Replacements in a minibinder against a DUF952 domain-containing protein

The target is a DUF952 domain-containing protein from Saccharomycetales.

Target sequence: MVLYKILNEAPAEAAKDGSVPASTVLPLTPLDAKDGFIHLSTGDQLEGTLNAFFSDSTSVVLLYIDAPNSKESPILEGKTGNRPDSIIKWDWVESRKTYFAHIYGNLTNGDITKVVSITKSGARWENLDL

Starting binder, 84 residues: MLSPEELIELAIRRMPYMRETFEQELAAVRALPTREARLARFERGMRYWEGSLANVHPPDPAAAEWLREWRAARARSGGRRAAR

Backbone model:
Amino acid sequence: MVLYKILNEAPAEAAKDGSVPASTVLPLTPLDAKDGFIHLSTGDQLEGTLNAFFSDSTSVVLLYIDAPNSKESPILEGKTGNRPDSIIKWDWVESRKTYFAHIYGNLTNGDITKVVSITKSGARWENLDL
Amino acid sequence: MLSPEELIELAIRRMPYMRETFEQELAAVRALPTREARLARFERGMRYWEGSLANVHPPDPAAAEWLREWRAARARSGGRRAAR
Repeated sequence: MVLYKILNEAPAEAAKDGSVPASTVLPLTPLDAKDGFIHLSTGDQLEGTLNAFFSDSTSVVLLYIDAPNSKESPILEGKTGNRPDSIIKWDWVESRKTYFAHIYGNLTNGDITKVVSITKSGARWENLDL
Repeated sequence: MLSPEELIELAIRRMPYMRETFEQELAAVRALPTREARLARFERGMRYWEGSLANVHPPDPAAAEWLREWRAARARSGGRRAAR
């Protein structure tokens, strides 16, 4: 399945033009560093998350991450394809009343399949071109 | 005027939970051969950090303090402007 990391800007470590080694660790956002895990979204969760936390942004960057299809709602565990110590867990988020995927461990360049900029078409994030 | 390296080191003191991330940034800046390249790398990183820090909820006072100090240092430099 595809999971998404929402960023305000693409870091240099995310480049997919062959200039960055696959093992290169991406810089954590301050939120991820403070919380101790990397926040991910499903395609269905993107619009809600963008409007809740990126409403003042006119553009964002999406990192596309292939996750293992080993899942069972409400708890799904998987690994990034990079290291045995980086795992995807689905944690209950009380404020959203649903499960969100979190990476415990690092995200590397090789974990990213695609980097896409998207822009807000109006006053709200909607009709996302994924 | 604080150098790019000194600003990153200040960020580590303000936001110790970002230590590993900013140590990686410091190493990337130091690996570049010219002052011009190091400054350009740092200013690219600042676009990333400014946006990323603005999305912390609840707001992080240490991040806000560091951003204010960086913006003030940039303004005193006069002729150098980072992209927002």

Every structure and effect described here is predicted, and none comes from a binding measurement.

Design 1. In the binder's third helix, R41 forms a salt bridge with target E13, and R44 rests against target A12. Does R41->W + R44->F make the binder stickier? Result: No, it is predicted to be far less sticky, and no reliable bound structure emerges. Losing two positive charges near a glutamate and adding bulky rings could both hurt, but the replacements cannot be judged separately.

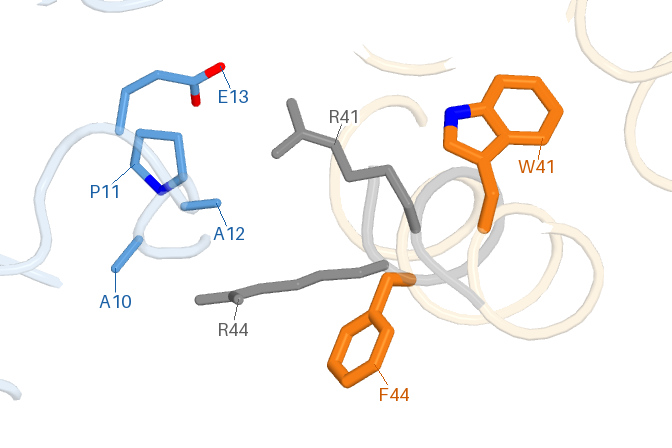
R41->W + R44->F overlaid on the working design's pose near target A12 and E13, with old side chains gray, new ones orange and target residues blue. These views use one predicted model apiece and draw its polar contacts as dashes; the text goes by what most predictions agree on, which may be fewer bonds.

Design 2. Binder T21, in the second helix, lies against target P27. How does T21->K affect affinity? Result: Predicted affinity decreases sharply, leaving the binder's placement uncertain. A long, charged lysine probably fits poorly where a compact threonine meets a proline ring.

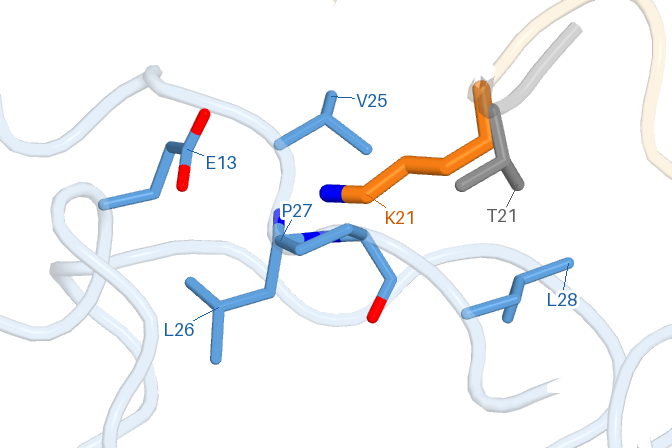
T21->K overlaid on the working design's pose near target V25, P27 and L28.

Design 3. Binder R47, in the third helix, only grazes target E9. Does R47->Q cost any binding? Result: Yes, predicted binding falls steeply, with no trustworthy complex. So faint a contact does not explain the loss, though positive charge near E9 may matter.

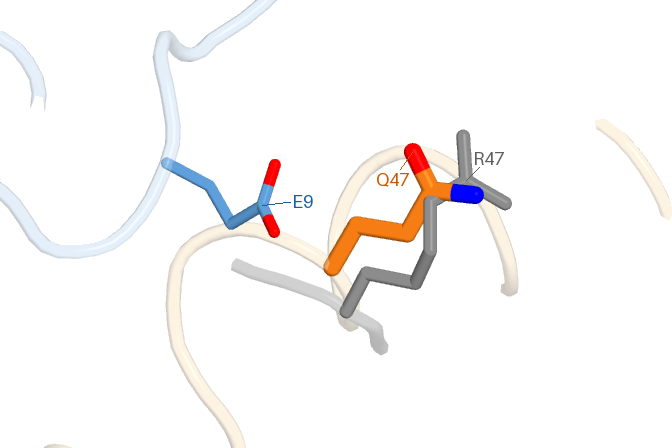
R47->Q overlaid on the working design's pose beside target E9.

Design 4. Binder Y48, in the third helix, touches target L7, E9, P11 and P27 and hydrogen-bonds to the P27 backbone. Would Y48->K bind better or worse than the working design? Result: Far worse, in a prediction that settles on no clear arrangement. Lysine presumably cannot supply the flat surface that tyrosine offers these leucine and proline side chains.

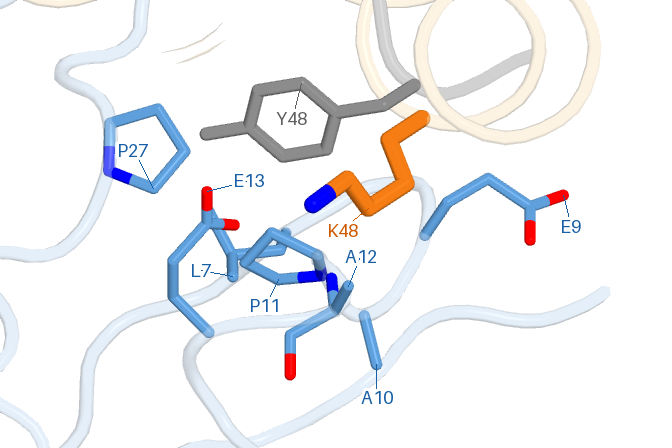
Y48->K overlaid on the working design's pose among target L7, E9, P11 and P27.

Design 5. Binder L53, in the third helix, leans on target P30. What does L53->F do to affinity? Result: It raises predicted affinity, and this becomes the working design. The phenylalanine still meets P30, while binder H57 loses touch with the target's own F53. Aromatic rings stack well on proline, which may explain the gain.

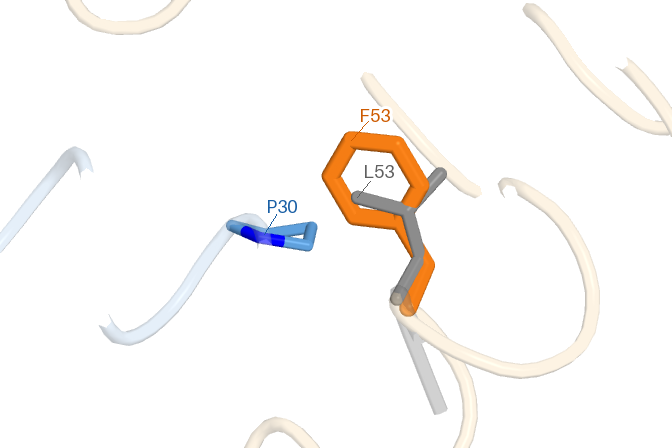
L53->F beside target P30.

Design 6. Binder M18, in a loop, touches target P30, while binder Y48 lies against target L7, P11 and P27. What is the verdict on M18->E + Y48->S? Result: Very unfavourable; predicted binding drops, and no dependable complex forms. Given design 4, removing the tyrosine ring may be enough, so the effect of the glutamate remains unknown.

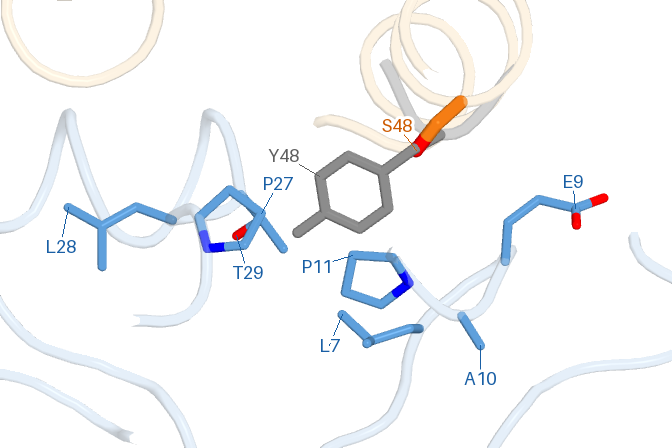
The Y48->S replacement overlaid on the working design's pose near target L7, P11 and P27.

Design 7. Binder E25, in the second helix, sits close to the similarly charged target E13. Does E25->A make the binder stickier? Result: Yes, it is predicted to be stickier, and the replacement is kept. Alanine makes no lasting target contact, so the benefit probably comes from relieving repulsion.

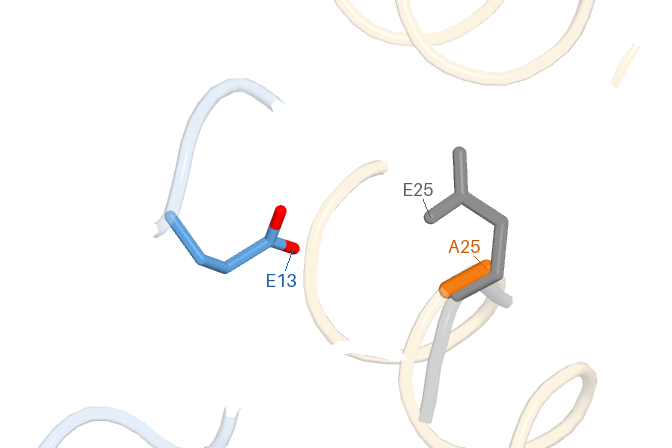
E25->A near target E13.

Design 8. Binder R47 still just brushes target E9. How does R47->K affect affinity? Result: There is no discernible effect on predicted affinity, and arginine stays. Lysine brushes E9 too, while binder Y17 loses contact with target A33. Since lysine is tolerated and glutamine was not, the charge seems more important than the exact side chain.

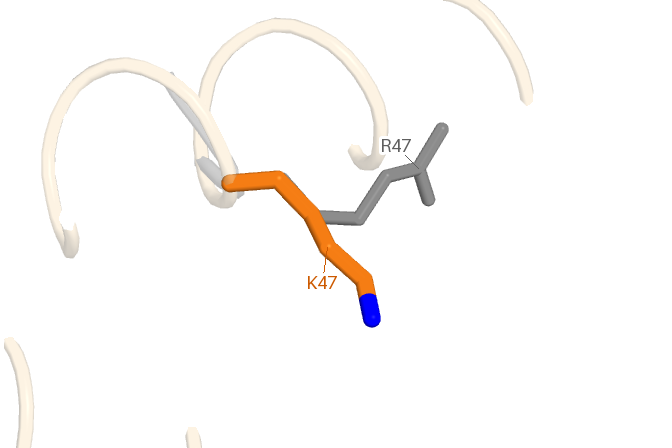
R47->K, with no target residue close enough to be drawn.

Design 9. Binder F53 rests on target P30. Does F53->Y cost any binding? Result: No cost; predicted binding holds, and the working design keeps phenylalanine. Tyrosine also covers P30. Elsewhere, binder D60 gains a salt bridge with target K34, and binder Y17 leaves target A33. Either ring appears to serve, with no evident benefit from the hydroxyl.

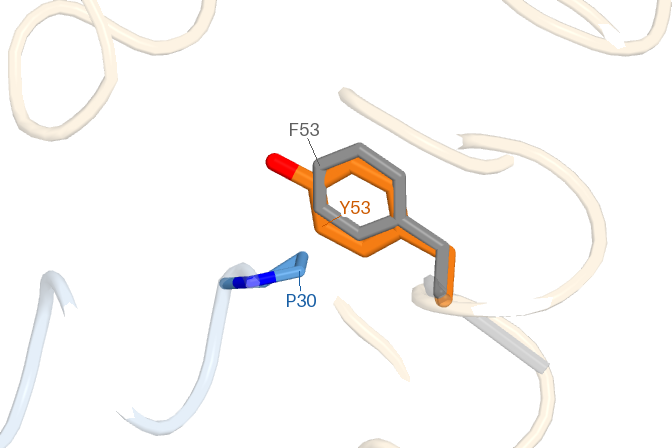
Binder F53->Y beside target P30.

Design 10. Binder R41 touches target A12 and pairs with target E13. Would R41->E bind better or worse than the working design? Result: It is predicted to bind worse and is dropped. The glutamate finds no stable partner, and binder M18 and T21 lose contact with target T29 and P27, respectively. Binder R44 takes over the E13 salt bridge and binder H57 regains target F53, evidently without making up the loss. Turning attraction to E13 into repulsion is the likely cause.

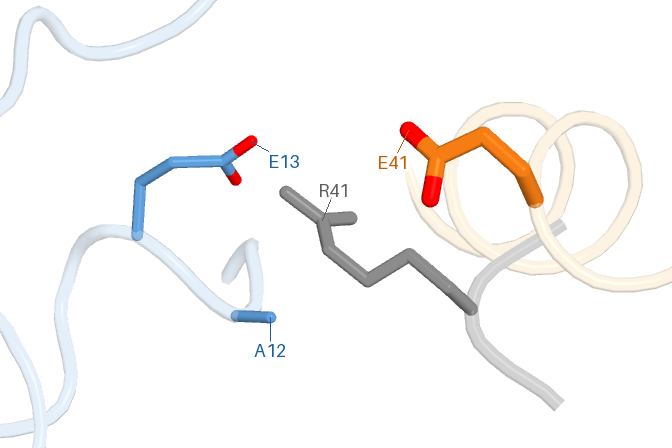
R41->E near target A12 and E13.

Design 11. Binder N55, in the third helix, hydrogen-bonds to target N8 and touches target F54. What does N55->D do to affinity? Result: It leaves predicted affinity about the same and is not adopted. Aspartate retains both contacts, and the backbone of binder G51 gains a hydrogen bond to N8. Similar shape and the ability to accept hydrogen bonds probably make the two interchangeable here.

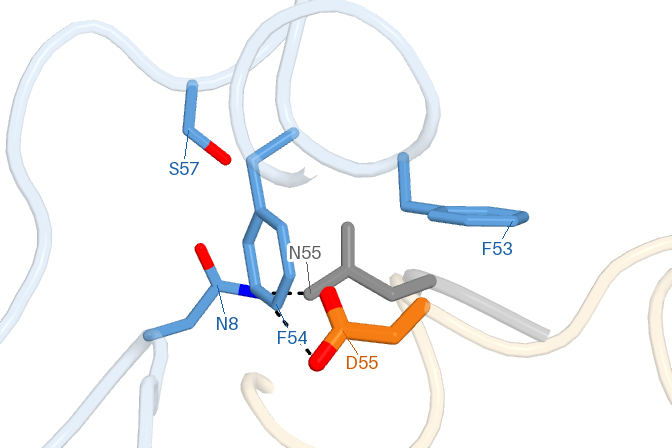
N55->D near target N8, F53 and F54.

Design 12. Binder Y48 contacts target L7, E9, P11 and P27, with a hydrogen bond to the P27 backbone. What is the verdict on Y48->H? Result: Unfavourable; predicted binding goes down, so tyrosine stays. Histidine keeps L7 and P11 and bonds to the E9 backbone, but loses P27 altogether. The smaller ring seems unable to span the site.

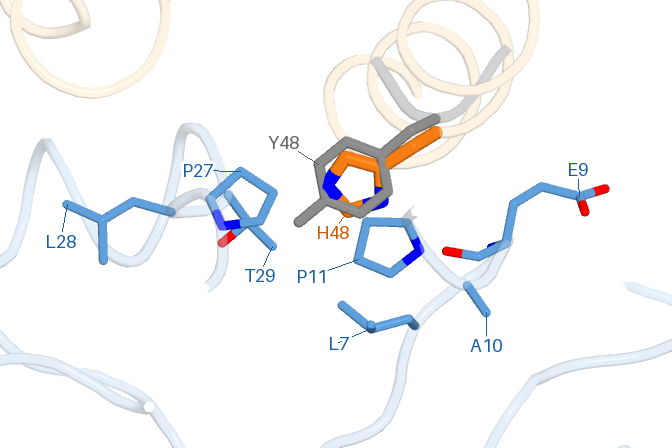
Y48->H among target L7, E9, P11 and P27.

Design 13. Binder G51, in the third helix, scarcely reaches target N8. Does G51->P make the binder stickier? Result: Yes, it is stickier in the prediction and becomes the working design. Proline nestles against N8, and binder R44 gains a hydrogen bond to the backbone of target A10. Binder Y17 and M18 let go of target P30 and T29, respectively. Proline often disrupts helices, but here it may fill a gap or usefully adjust the helix.

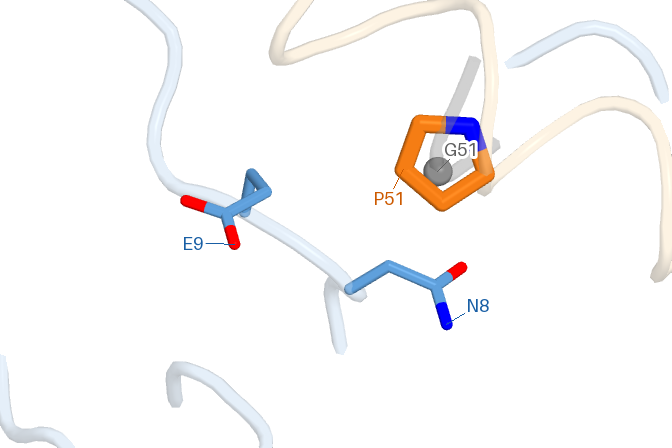
G51->P beside target N8 and E9.

Design 14. Binder Q24, in the second helix, lightly touches target V25, and binder F53 lies on target P30. How does Q24->R + F53->Y affect affinity? Result: Predicted affinity decreases, and the pair is discarded. Arginine presses against V25, tyrosine stays on P30, and binder Y17 and M18 gain contacts along target L28 to P30. However, binder R44 and Y48 lose their hydrogen bonds to the target backbone, and binder P51 leaves target N8. Because F53->Y was neutral in an earlier background, the arginine is the likelier cause, perhaps by shifting the binder.

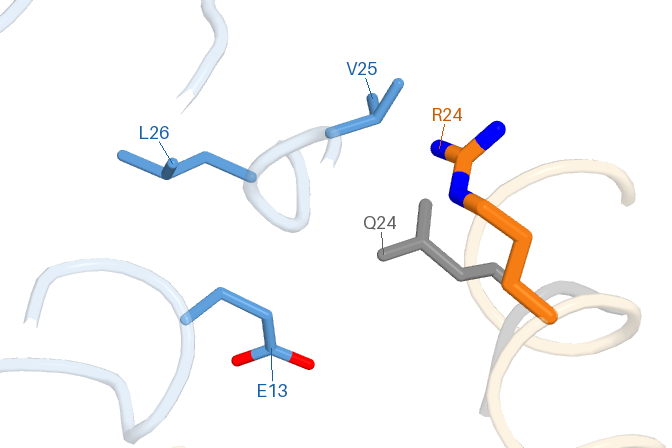
The Q24->R replacement near target E13, V25 and L26.

Design 15. Binder Y48 sits against target L7, P11 and P27 and bonds to the P27 backbone. Does Y48->W cost any binding? Result: Yes, a great deal of predicted binding is lost, and tyrosine stays. Tryptophan spreads over target E9 to P11 and P27 to T29 and bonds to the E9 backbone. It gives up L7 and the P27 hydrogen bond, while binder R44 loses its bond to target A10. Broader contact apparently cannot replace tyrosine's particular fit.

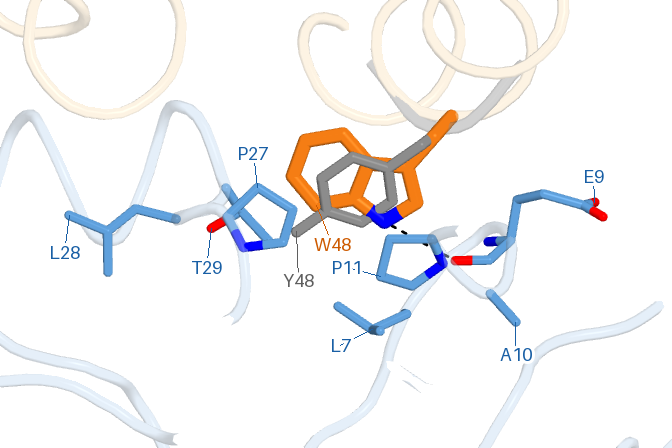
Y48->W among target L7, E9 to P11 and P27 to T29.

Design 16. Binder Y17, in a loop, touches target A33 and K34, and binder F53 rests on target P30. Would Y17->D + F53->Y bind better or worse than the working design? Result: It is predicted to bind better, and both replacements are kept. Aspartate touches only A33, and tyrosine stays on P30. Binder M18 moves from P30 onto target L28, T29 and A33, while binder P51 leaves target N8. A smaller residue at 17 may let the loop settle differently, and its charge may suit nearby K34, though no salt bridge appears. Y17->D is never tested alone, so the credit stays with the pair.

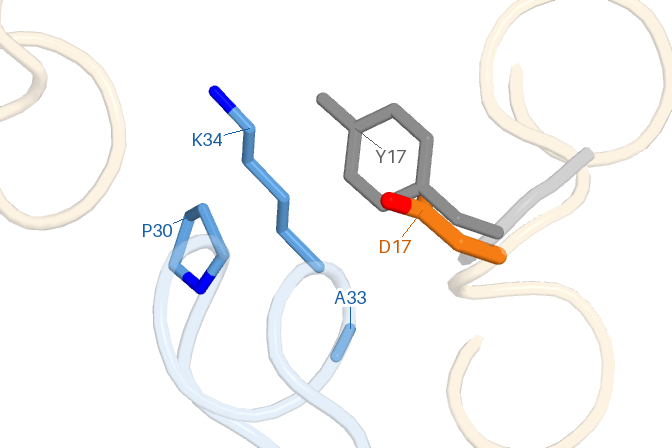
The Y17->D replacement near target P30, A33 and K34.

Design 16 is the best overall, with a confidently modelled interface and far better predicted binding than the start. Its changes from the start are Y17->D + E25->A + G51->P + L53->Y.

Final binder: MLSPEELIELAIRRMPDMRETFEQALAAVRALPTREARLARFERGMRYWEPSYANVHPPDPAAAEWLREWRAARARSGGRRAAR

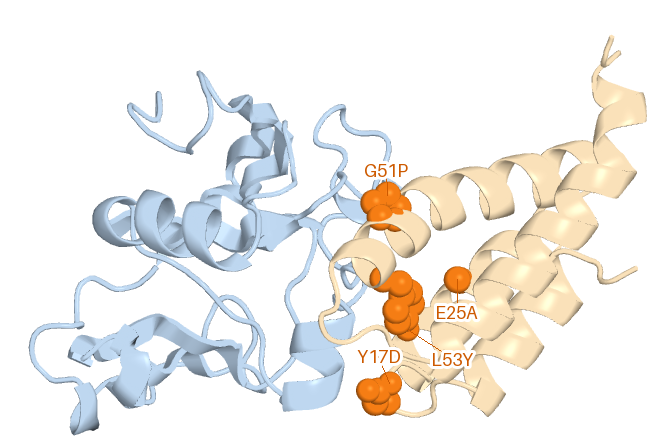
The final complex, with the target pale blue, the binder pale orange and the side chains that differ from the start as orange spheres.

The predictions favor an interface built around tyrosine at binder position 48, lying against target L7, P11 and P27 and hydrogen-bonding to the backbone of P27 and L28. Lysine, histidine and tryptophan all fare worse there. Target P30 favors an aromatic ring at binder 53, either phenylalanine or tyrosine, flanked by binder S52 and V56, which remain untested. Beside target P27, binder 21 favors compact threonine over lysine.

Near the target's acidic E9 and E13, the predictions favor arginine at binder 41, a positive residue at 47 and neutral alanine at 25. Glutamate at 25 or 41 and glutamine at 47 are best avoided, as are paired aromatics at 41 and 44 and probably arginine at 24. Near target N8 and E9, proline is favored over glycine at binder 51, while 55 accepts asparagine or aspartate. Aspartate at binder 17, beside target A33, is favored in the one combination tried, with tyrosine at 53.